# Shaping a nanobody against an Aeromonas helix-turn-helix protein

The target was a helix-turn-helix domain-containing protein from Aeromonas, possibly just one domain of it. Its site combined hydrophobic helical surface with loops bearing acidic residues.

Target sequence: MKEETTMSDEEIYFPNEVIWLQFEQGLSLLAAWRGNRGLSQAELADRLGISLGELVVMEQPDYQLTRQQLALLAEALNIQHEHLTD

Starting nanobody, 124 residues: AVQLQASGGGFVQPGGSLRLSCAASGFTSSIRNAGWFRQAPGKEREFVSYIKWSRPFTYYEDSVKGRFTISRDNSKNTVYLQMNSLRAEDTATYYCAARALRRSEYGAIYEVYWGQGTQVTVSS

Predicted structure:
Amino acid sequence: MKEETTMSDEEIYFPNEVIWLQFEQGLSLLAAWRGNRGLSQAELADRLGISLGELVVMEQPDYQLTRQQLALLAEALNIQHEHLTD
Amino acid sequence: AVQLQASGGGFVQPGGSLRLSCAASGFTSSIRNAGWFRQAPGKEREFVSYIKWSRPFTYYEDSVKGRFTISRDNSKNTVYLQMNSLRAEDTATYYCAARALRRSEYGAIYEVYWGQGTQVTVSS
Repeated sequence: MKEETTMSDEEIYFPNEVIWLQFEQGLSLLAAWRGNRGLSQAELADRLGISLGELVVMEQPDYQLTRQQLALLAEALNIQHEHLTD
Repeated sequence: AVQLQASGGGFVQPGGSLRLSCAASGFTSSIRNAGWFRQAPGKEREFVSYIKWSRPFTYYEDSVKGRFTISRDNSKNTVYLQMNSLRAEDTATYYCAARALRRSEYGAIYEVYWGQGTQVTVSS
């Protein structure tokens, strides 16, 4: 079996806070980015036009965001789609 | 649980190279991503590099871009850090970490595991 070489990621940026929210607090990518942007769950839910309960579900570690959800979140958080995928 | 073992550190002159390894054992099918971090004496631990376990995605702290390469071999449950063009400021204890998904009756959580450090010393 081969060692897998990954692609360059020079066009994708992660603030240190997002990295540390993931590795110190175990947050999902969405939760980490929302925290980095200084938004409460209620504030982000309002920006997306969804309920707080819906956002809470979307922030669960095993939740798979749809392409439509990814697009809305990327715009609301001012980030790229690749920032939100595992 | 997941256990991580970092190795491959050593003493090297500026401009030299080292390759670090981080071998994962235990419940490794739950790992979602991994990273390398480092801590120099008297400083805060800092991020070095990040890799997704099952997708071709890597990310690097700016000061190591172009010099360090993170990679993985899933058949060996191992993550690597190839460090080239080493500088004195790269001197630190290097740690690997992994985020693993665990399911519970209340939903999924990430558990974060840290390996023991391996010392890298760059000095003339």

Every structure and effect on binding described here came from computation rather than experiment. Numbering is sequential along each chain, without an antibody scheme, and residues belong to the binder unless marked as the target's. Each variant was built on and compared with the running best, initially the starting nanobody.

## Around the target's helical surface

The first variant paired p.Tyr50Leu with p.Ile51Leu in CDR2. Tyr50 had rested against target Phe23, while Ile51 had no stable contact. Predicted binding was essentially unchanged, and the starting design stayed. Leu50 still met target Phe23, suggesting that an aliphatic side chain could supply that contact.

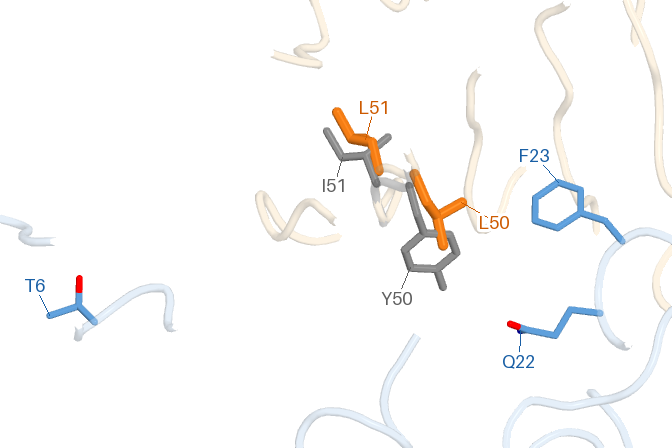
Changes p.Tyr50Leu and p.Ile51Leu, with old side chains in gray, new ones in orange, and target Thr6, Gln22 and Phe23 in blue. Dashes in these pictures mark polar contacts in a single prediction; some don't hold up in repeat predictions, and the text doesn't count them.

Next came p.Tyr59Ile and p.Ala97Phe. Tyr59 had lain along target Ile12, Tyr13 and Phe14, hydrogen-bonding to the last one's backbone; Ala97, in CDR3, had touched target Phe23. Predicted binding was far weaker. No reliable arrangement of the complex emerged, so lost anchoring or crowding remained conjecture.

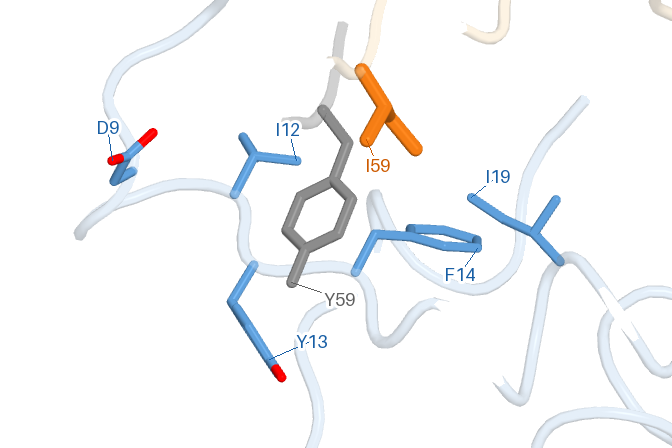
Change p.Tyr59Ile with target Ile12, Tyr13 and Phe14.

In CDR3, p.Arg99Trp accompanied p.Ile109Leu. Arg99 had contacted target Phe23 and hydrogen-bonded to target Gln22 and Leu27; Ile109 had grazed target Pro61. The predicted effect was negative. Trp99 reached target Gly26 and Pro61 but kept only the bond to the target's Gln22 backbone, perhaps a poor trade of polar bonds for bulk.

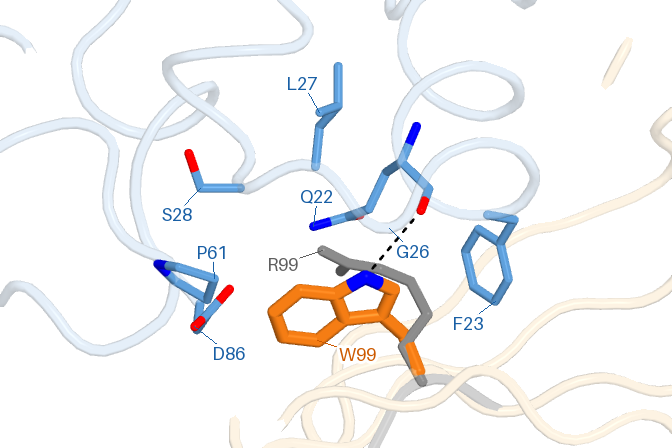
Change p.Arg99Trp with target Gln22, Phe23, Gly26 and Pro61.

The pair p.Gly35Tyr and p.Arg99Gly enlarged a CDR1 residue skimming target Phe23 and removed that same hydrogen-bonding arginine. By the model, this variant was much less likely to bind. It could not be placed confidently, leaving no contacts to explain why.

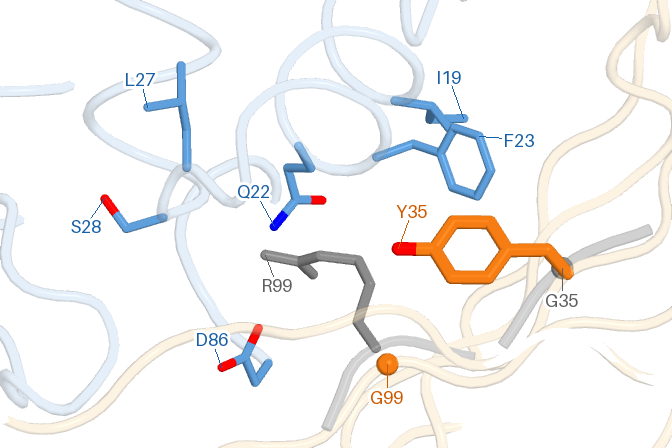
Changes p.Arg99Gly and p.Gly35Tyr with target Gln22, Phe23 and Leu27.

Changes p.Asn33Trp and p.Thr58Lys altered residues with only glancing contacts: Asn33 with target Phe23 and Asp86, and Thr58 with target Asp9. They were computed to be unfavorable. The binding geometry was uncertain, and so was the cause.

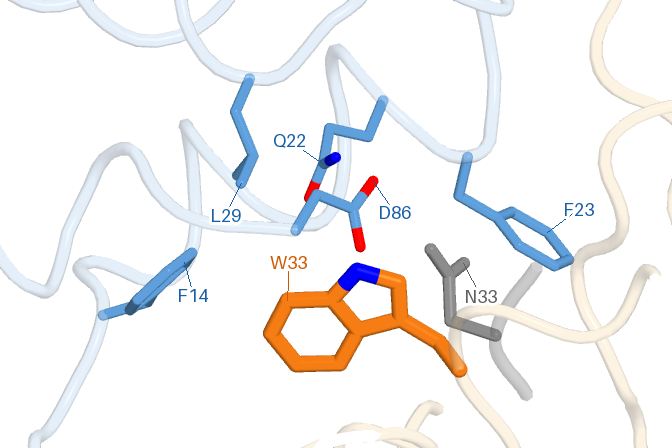
Change p.Asn33Trp with target Gln22, Phe23 and Asp86.

## The target's flanking loops

In CDR2, p.Arg55Glu joined p.Tyr59Leu. Arg55 had bonded to the backbone of target Asp86, and Tyr59 to that of target Phe14. Predicted binding weakened. Both bonds disappeared, although Leu59 touched target Phe14 and Ile19. Glutamate may also have been repelled by the target's acidic end.

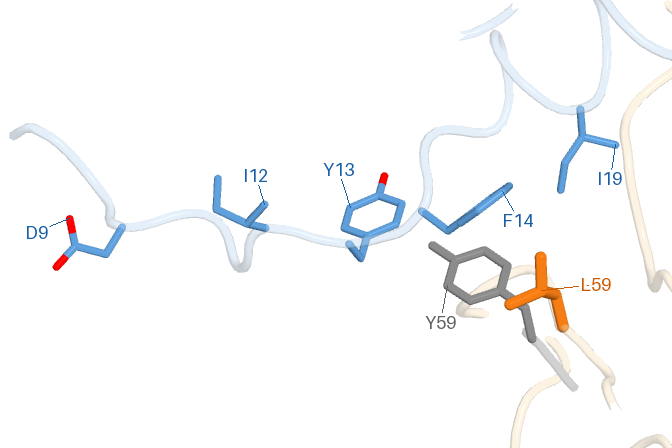
Change p.Tyr59Leu with target Tyr13, Phe14 and Ile19.

Another variant combined p.Ala97Leu, beside target Phe23, with p.Tyr110Val. Tyr110 had covered target Gly26, Ser28 and Pro61 and bonded to target Asp86. The predicted effect was negative. Leu97 kept its contact, but Val110 reached only target Gly26 and Pro61, and Arg99 lost its bonds to target Gln22. Reduced coverage or a displaced arginine could have contributed.

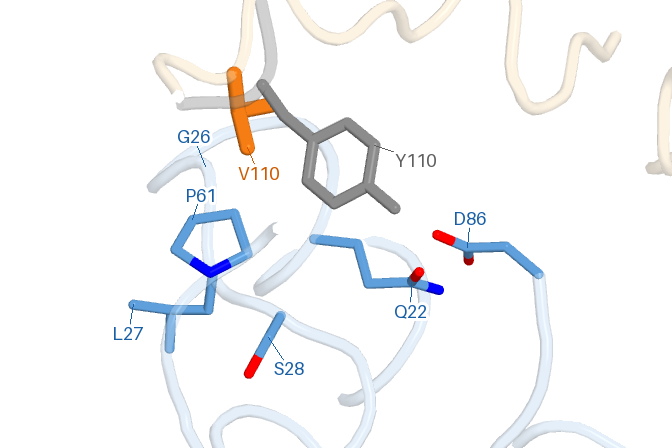
Change p.Tyr110Val with target Gly26, Ser28, Pro61 and Asp86.

Then came p.Arg32Glu and p.Arg103Tyr. Arg32, in CDR1, had no lasting contact; Arg103, in CDR3, had formed a salt bridge with target Asp62. Predicted binding was stronger, and this became the running best. Tyr103 both lay against and hydrogen-bonded to target Asp62, while target Asp86 gained a salt bridge from Lys52 and a hydrogen bond from Tyr50. Tyrosine's ring and hydroxyl may have helped, but neither change was tested alone.

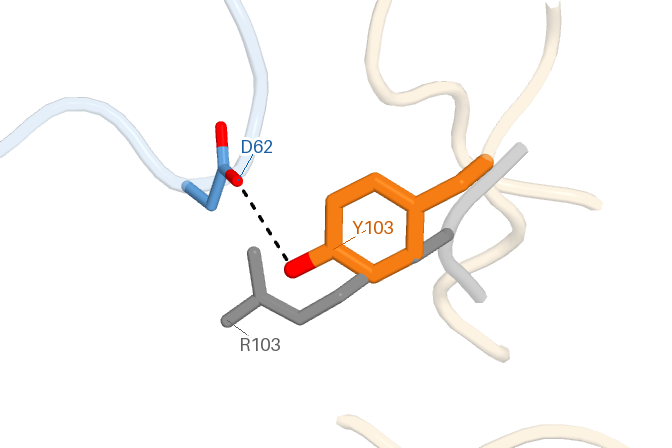
Change p.Arg103Tyr with target Asp62.

On that background, p.Tyr59Gly and p.Arg99Asn shortened the side chains bonded to the target's Phe14 and Leu27 backbones, respectively. The pair was computed to be highly unfavorable. Gly59 made no stable contact and Asn99 only brushed target Gln22 and Phe23, suggesting that both lacked the necessary reach.

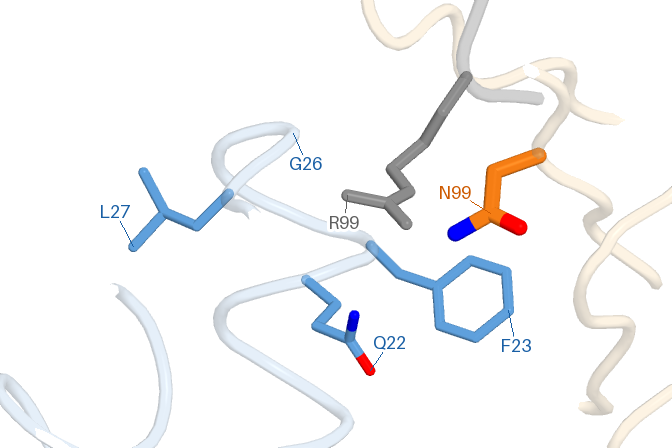
Change p.Arg99Asn with target Gln22, Phe23 and Leu27.

With p.Tyr103Asn and p.Tyr110Asn, amides replaced one ring at target Asp62 and another spanning target Gly26 to Ser28 and Pro61. Predicted binding became much weaker. Asn103 disengaged and Asn110 retained only target Pro61; small polar groups apparently could not replace the broad rings.

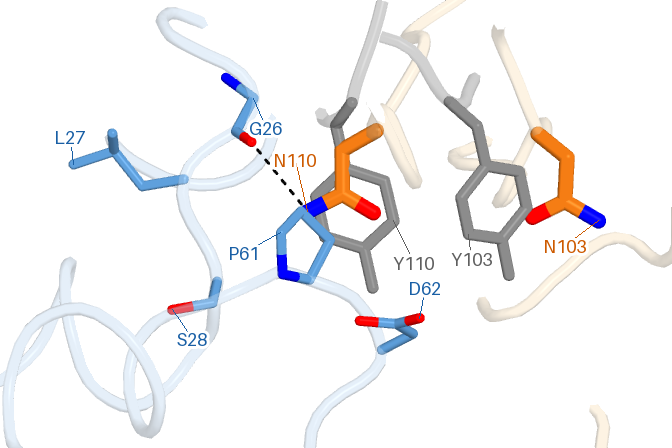
Changes p.Tyr110Asn and p.Tyr103Asn with target Gly26, Pro61 and Asp62.

## The target's aspartates

Change p.Ala34Ser, at the fringe of target Phe23, came with p.Lys52Leu, at the salt bridge to target Asp86. The model made this variant less likely to bind. Ser34 remained peripheral, and Leu52 touched the aspartate without pairing with its charge, a plausible cost.

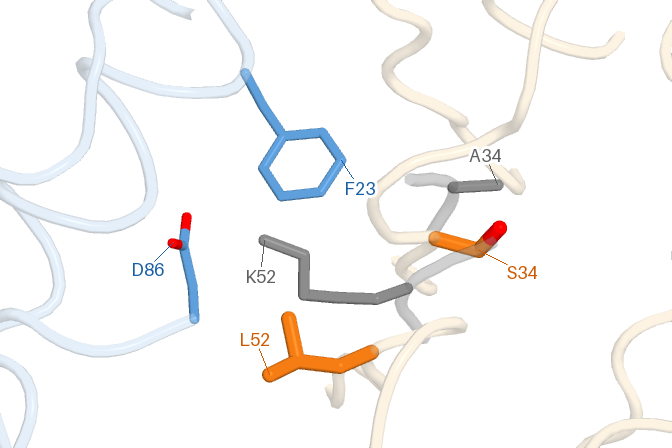
Changes p.Lys52Leu and p.Ala34Ser with target Phe23 and Asp86.

Together, p.Lys52Gly and p.Ser54Arg moved a positive charge from that bridge to a position without stable contacts. The predicted effect was negative. Arg54 bonded to target Asp86 only backbone to backbone, and Arg55 lost its hold there. The relocated charge apparently did not substitute for lysine.

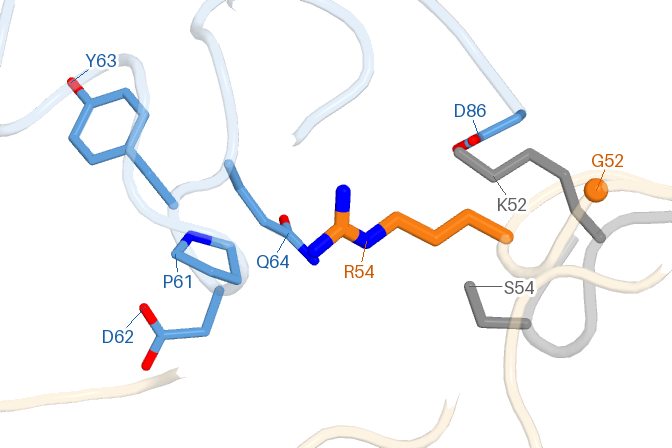
Changes p.Ser54Arg and p.Lys52Gly with target Asp62 and Asp86, the old binder overlaid on the new pose.

The reversion p.Tyr103Arg was paired with p.Ala108Gly. Both old residues had contacted target Asp62, and Ala108 also target Pro61. Predicted binding was far weaker. Both replacements made only marginal contact, and the earlier salt bridge did not return, possibly because glycine loosened the loop.

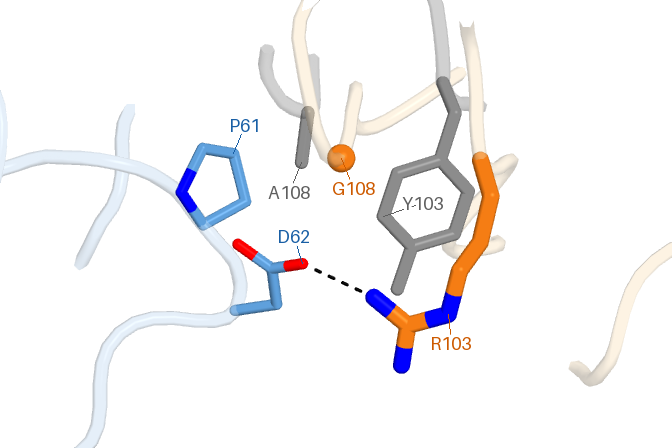
Changes p.Ala108Gly and p.Tyr103Arg with target Pro61 and Asp62.

## Target Phe23 and the surrounding rim

Next, p.Asn33Ile accompanied p.Tyr110Phe. Asn33 had scarcely reached target Phe23; Tyr110 had covered target Gly26 to Ser28 and Pro61, bonding to the proline's backbone. The pair was computed to be highly favorable and was carried forward. Ile33 nestled against target Gln22 and Phe23, Phe110 preserved the ring contacts without the bond, and framework Trp114 gained a hydrogen bond to the target's Phe23 backbone. Better hydrophobic fit was a likely reason, though the credit could not be divided.

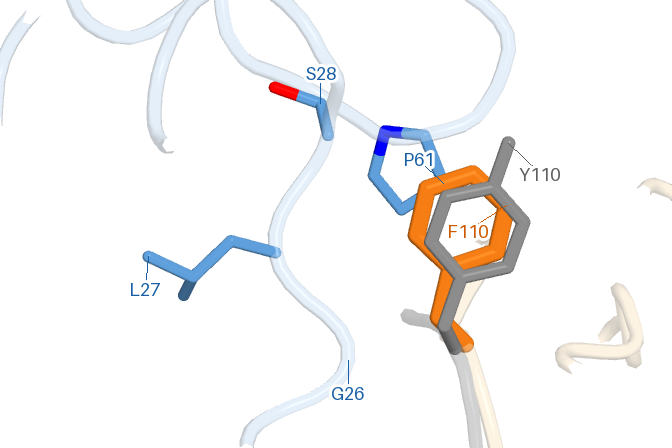
Change p.Tyr110Phe with target Gly26, Leu27, Ser28 and Pro61.

Changes p.Lys52Met and p.Thr58Val followed. Lys52 had held the target's Thr85 backbone and Asp86 charge; Thr58 had grazed target Asp9. The predicted effect was strongly negative. Val58 met target Thr5, but Met52 lost both polar interactions, again suggesting a role for lysine's charge.

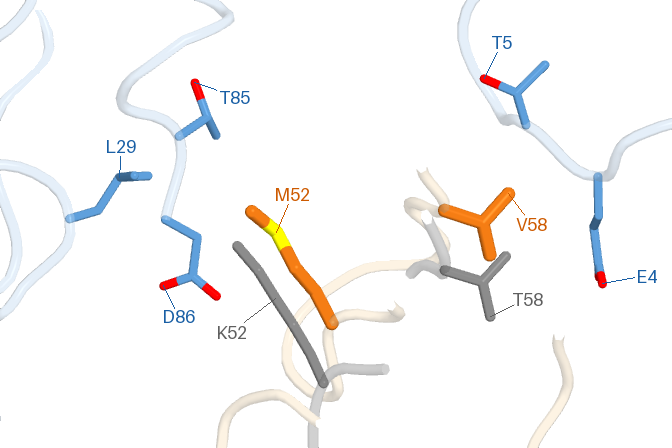
Changes p.Lys52Met and p.Thr58Val with target Thr5, Thr85 and Asp86.

The reversion p.Ile33Asn, against target Gln22 and Phe23, came with p.Ile109Leu, at the edge of target Pro61. By the model, binding was much less likely. Asn33 merely brushed target Phe23 and Trp114 lost its hydrogen bond, while Leu109 stayed peripheral. This pointed toward position 33 without isolating it.

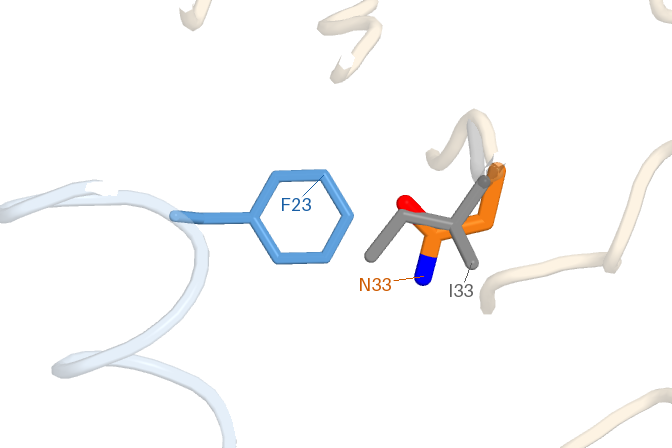
Change p.Ile33Asn with target Phe23, the old binder overlaid on the new pose.

In CDR2, p.Tyr50Ile joined p.Arg55Met. Tyr50 had contacted target Ile19 and Phe23, and Arg55 had bonded to the target's Thr85 and Asp86 backbones. Predicted binding was much weaker. Ile50 kept only target Phe23, and Met55 disengaged. Since a variant with Leu50 had been tolerated, losing arginine may have mattered more, though the backgrounds differed.

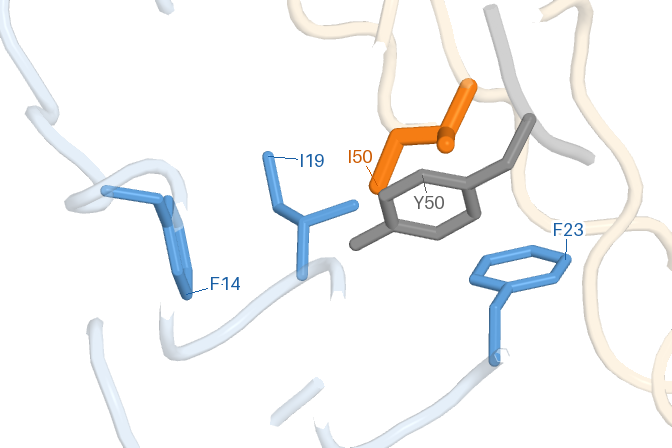
Change p.Tyr50Ile with target Phe14, Ile19 and Phe23.

## The whole interface

The overall best carried p.Arg32Glu, p.Asn33Ile, p.Arg103Tyr and p.Tyr110Phe. Its interface was confidently modelled, and its predicted binding was far stronger than the starting nanobody's.

Final sequence: AVQLQASGGGFVQPGGSLRLSCAASGFTSSIEIAGWFRQAPGKEREFVSYIKWSRPFTYYEDSVKGRFTISRDNSKNTVYLQMNSLRAEDTATYYCAARALRYSEYGAIFEVYWGQGTQVTVSS

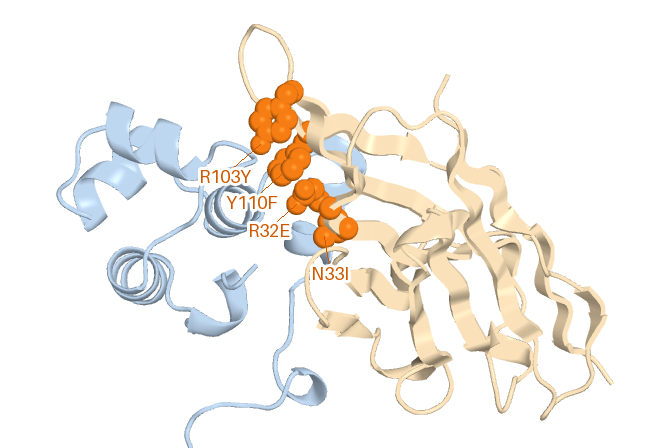
The final complex, with the target pale blue, the binder pale orange, and side chains differing from the start as orange spheres.

The predictions favored hydrophobic cover over target Ile19, Trp20 and Phe23, supplied by Ile33, Tyr50, Ala97 and Val112 with framework Phe37, Phe47 and Trp114. Around this core, they favored long, positively charged hydrogen-bond donors: Lys52 and Arg55 at target Thr85 and Asp86, and Arg99 at target Gln22 and Leu27. Rings suited the target's loops, with tyrosines donating hydrogen bonds at binder positions 59 and 103 and phenylalanine sufficing at 110.

Because changes came in pairs, these individual preferences remained inferences. The predictions argued against shrinking the rings at 59, 103 or 110, replacing those three basic residues, enlarging Ala97, or putting glycine at 108.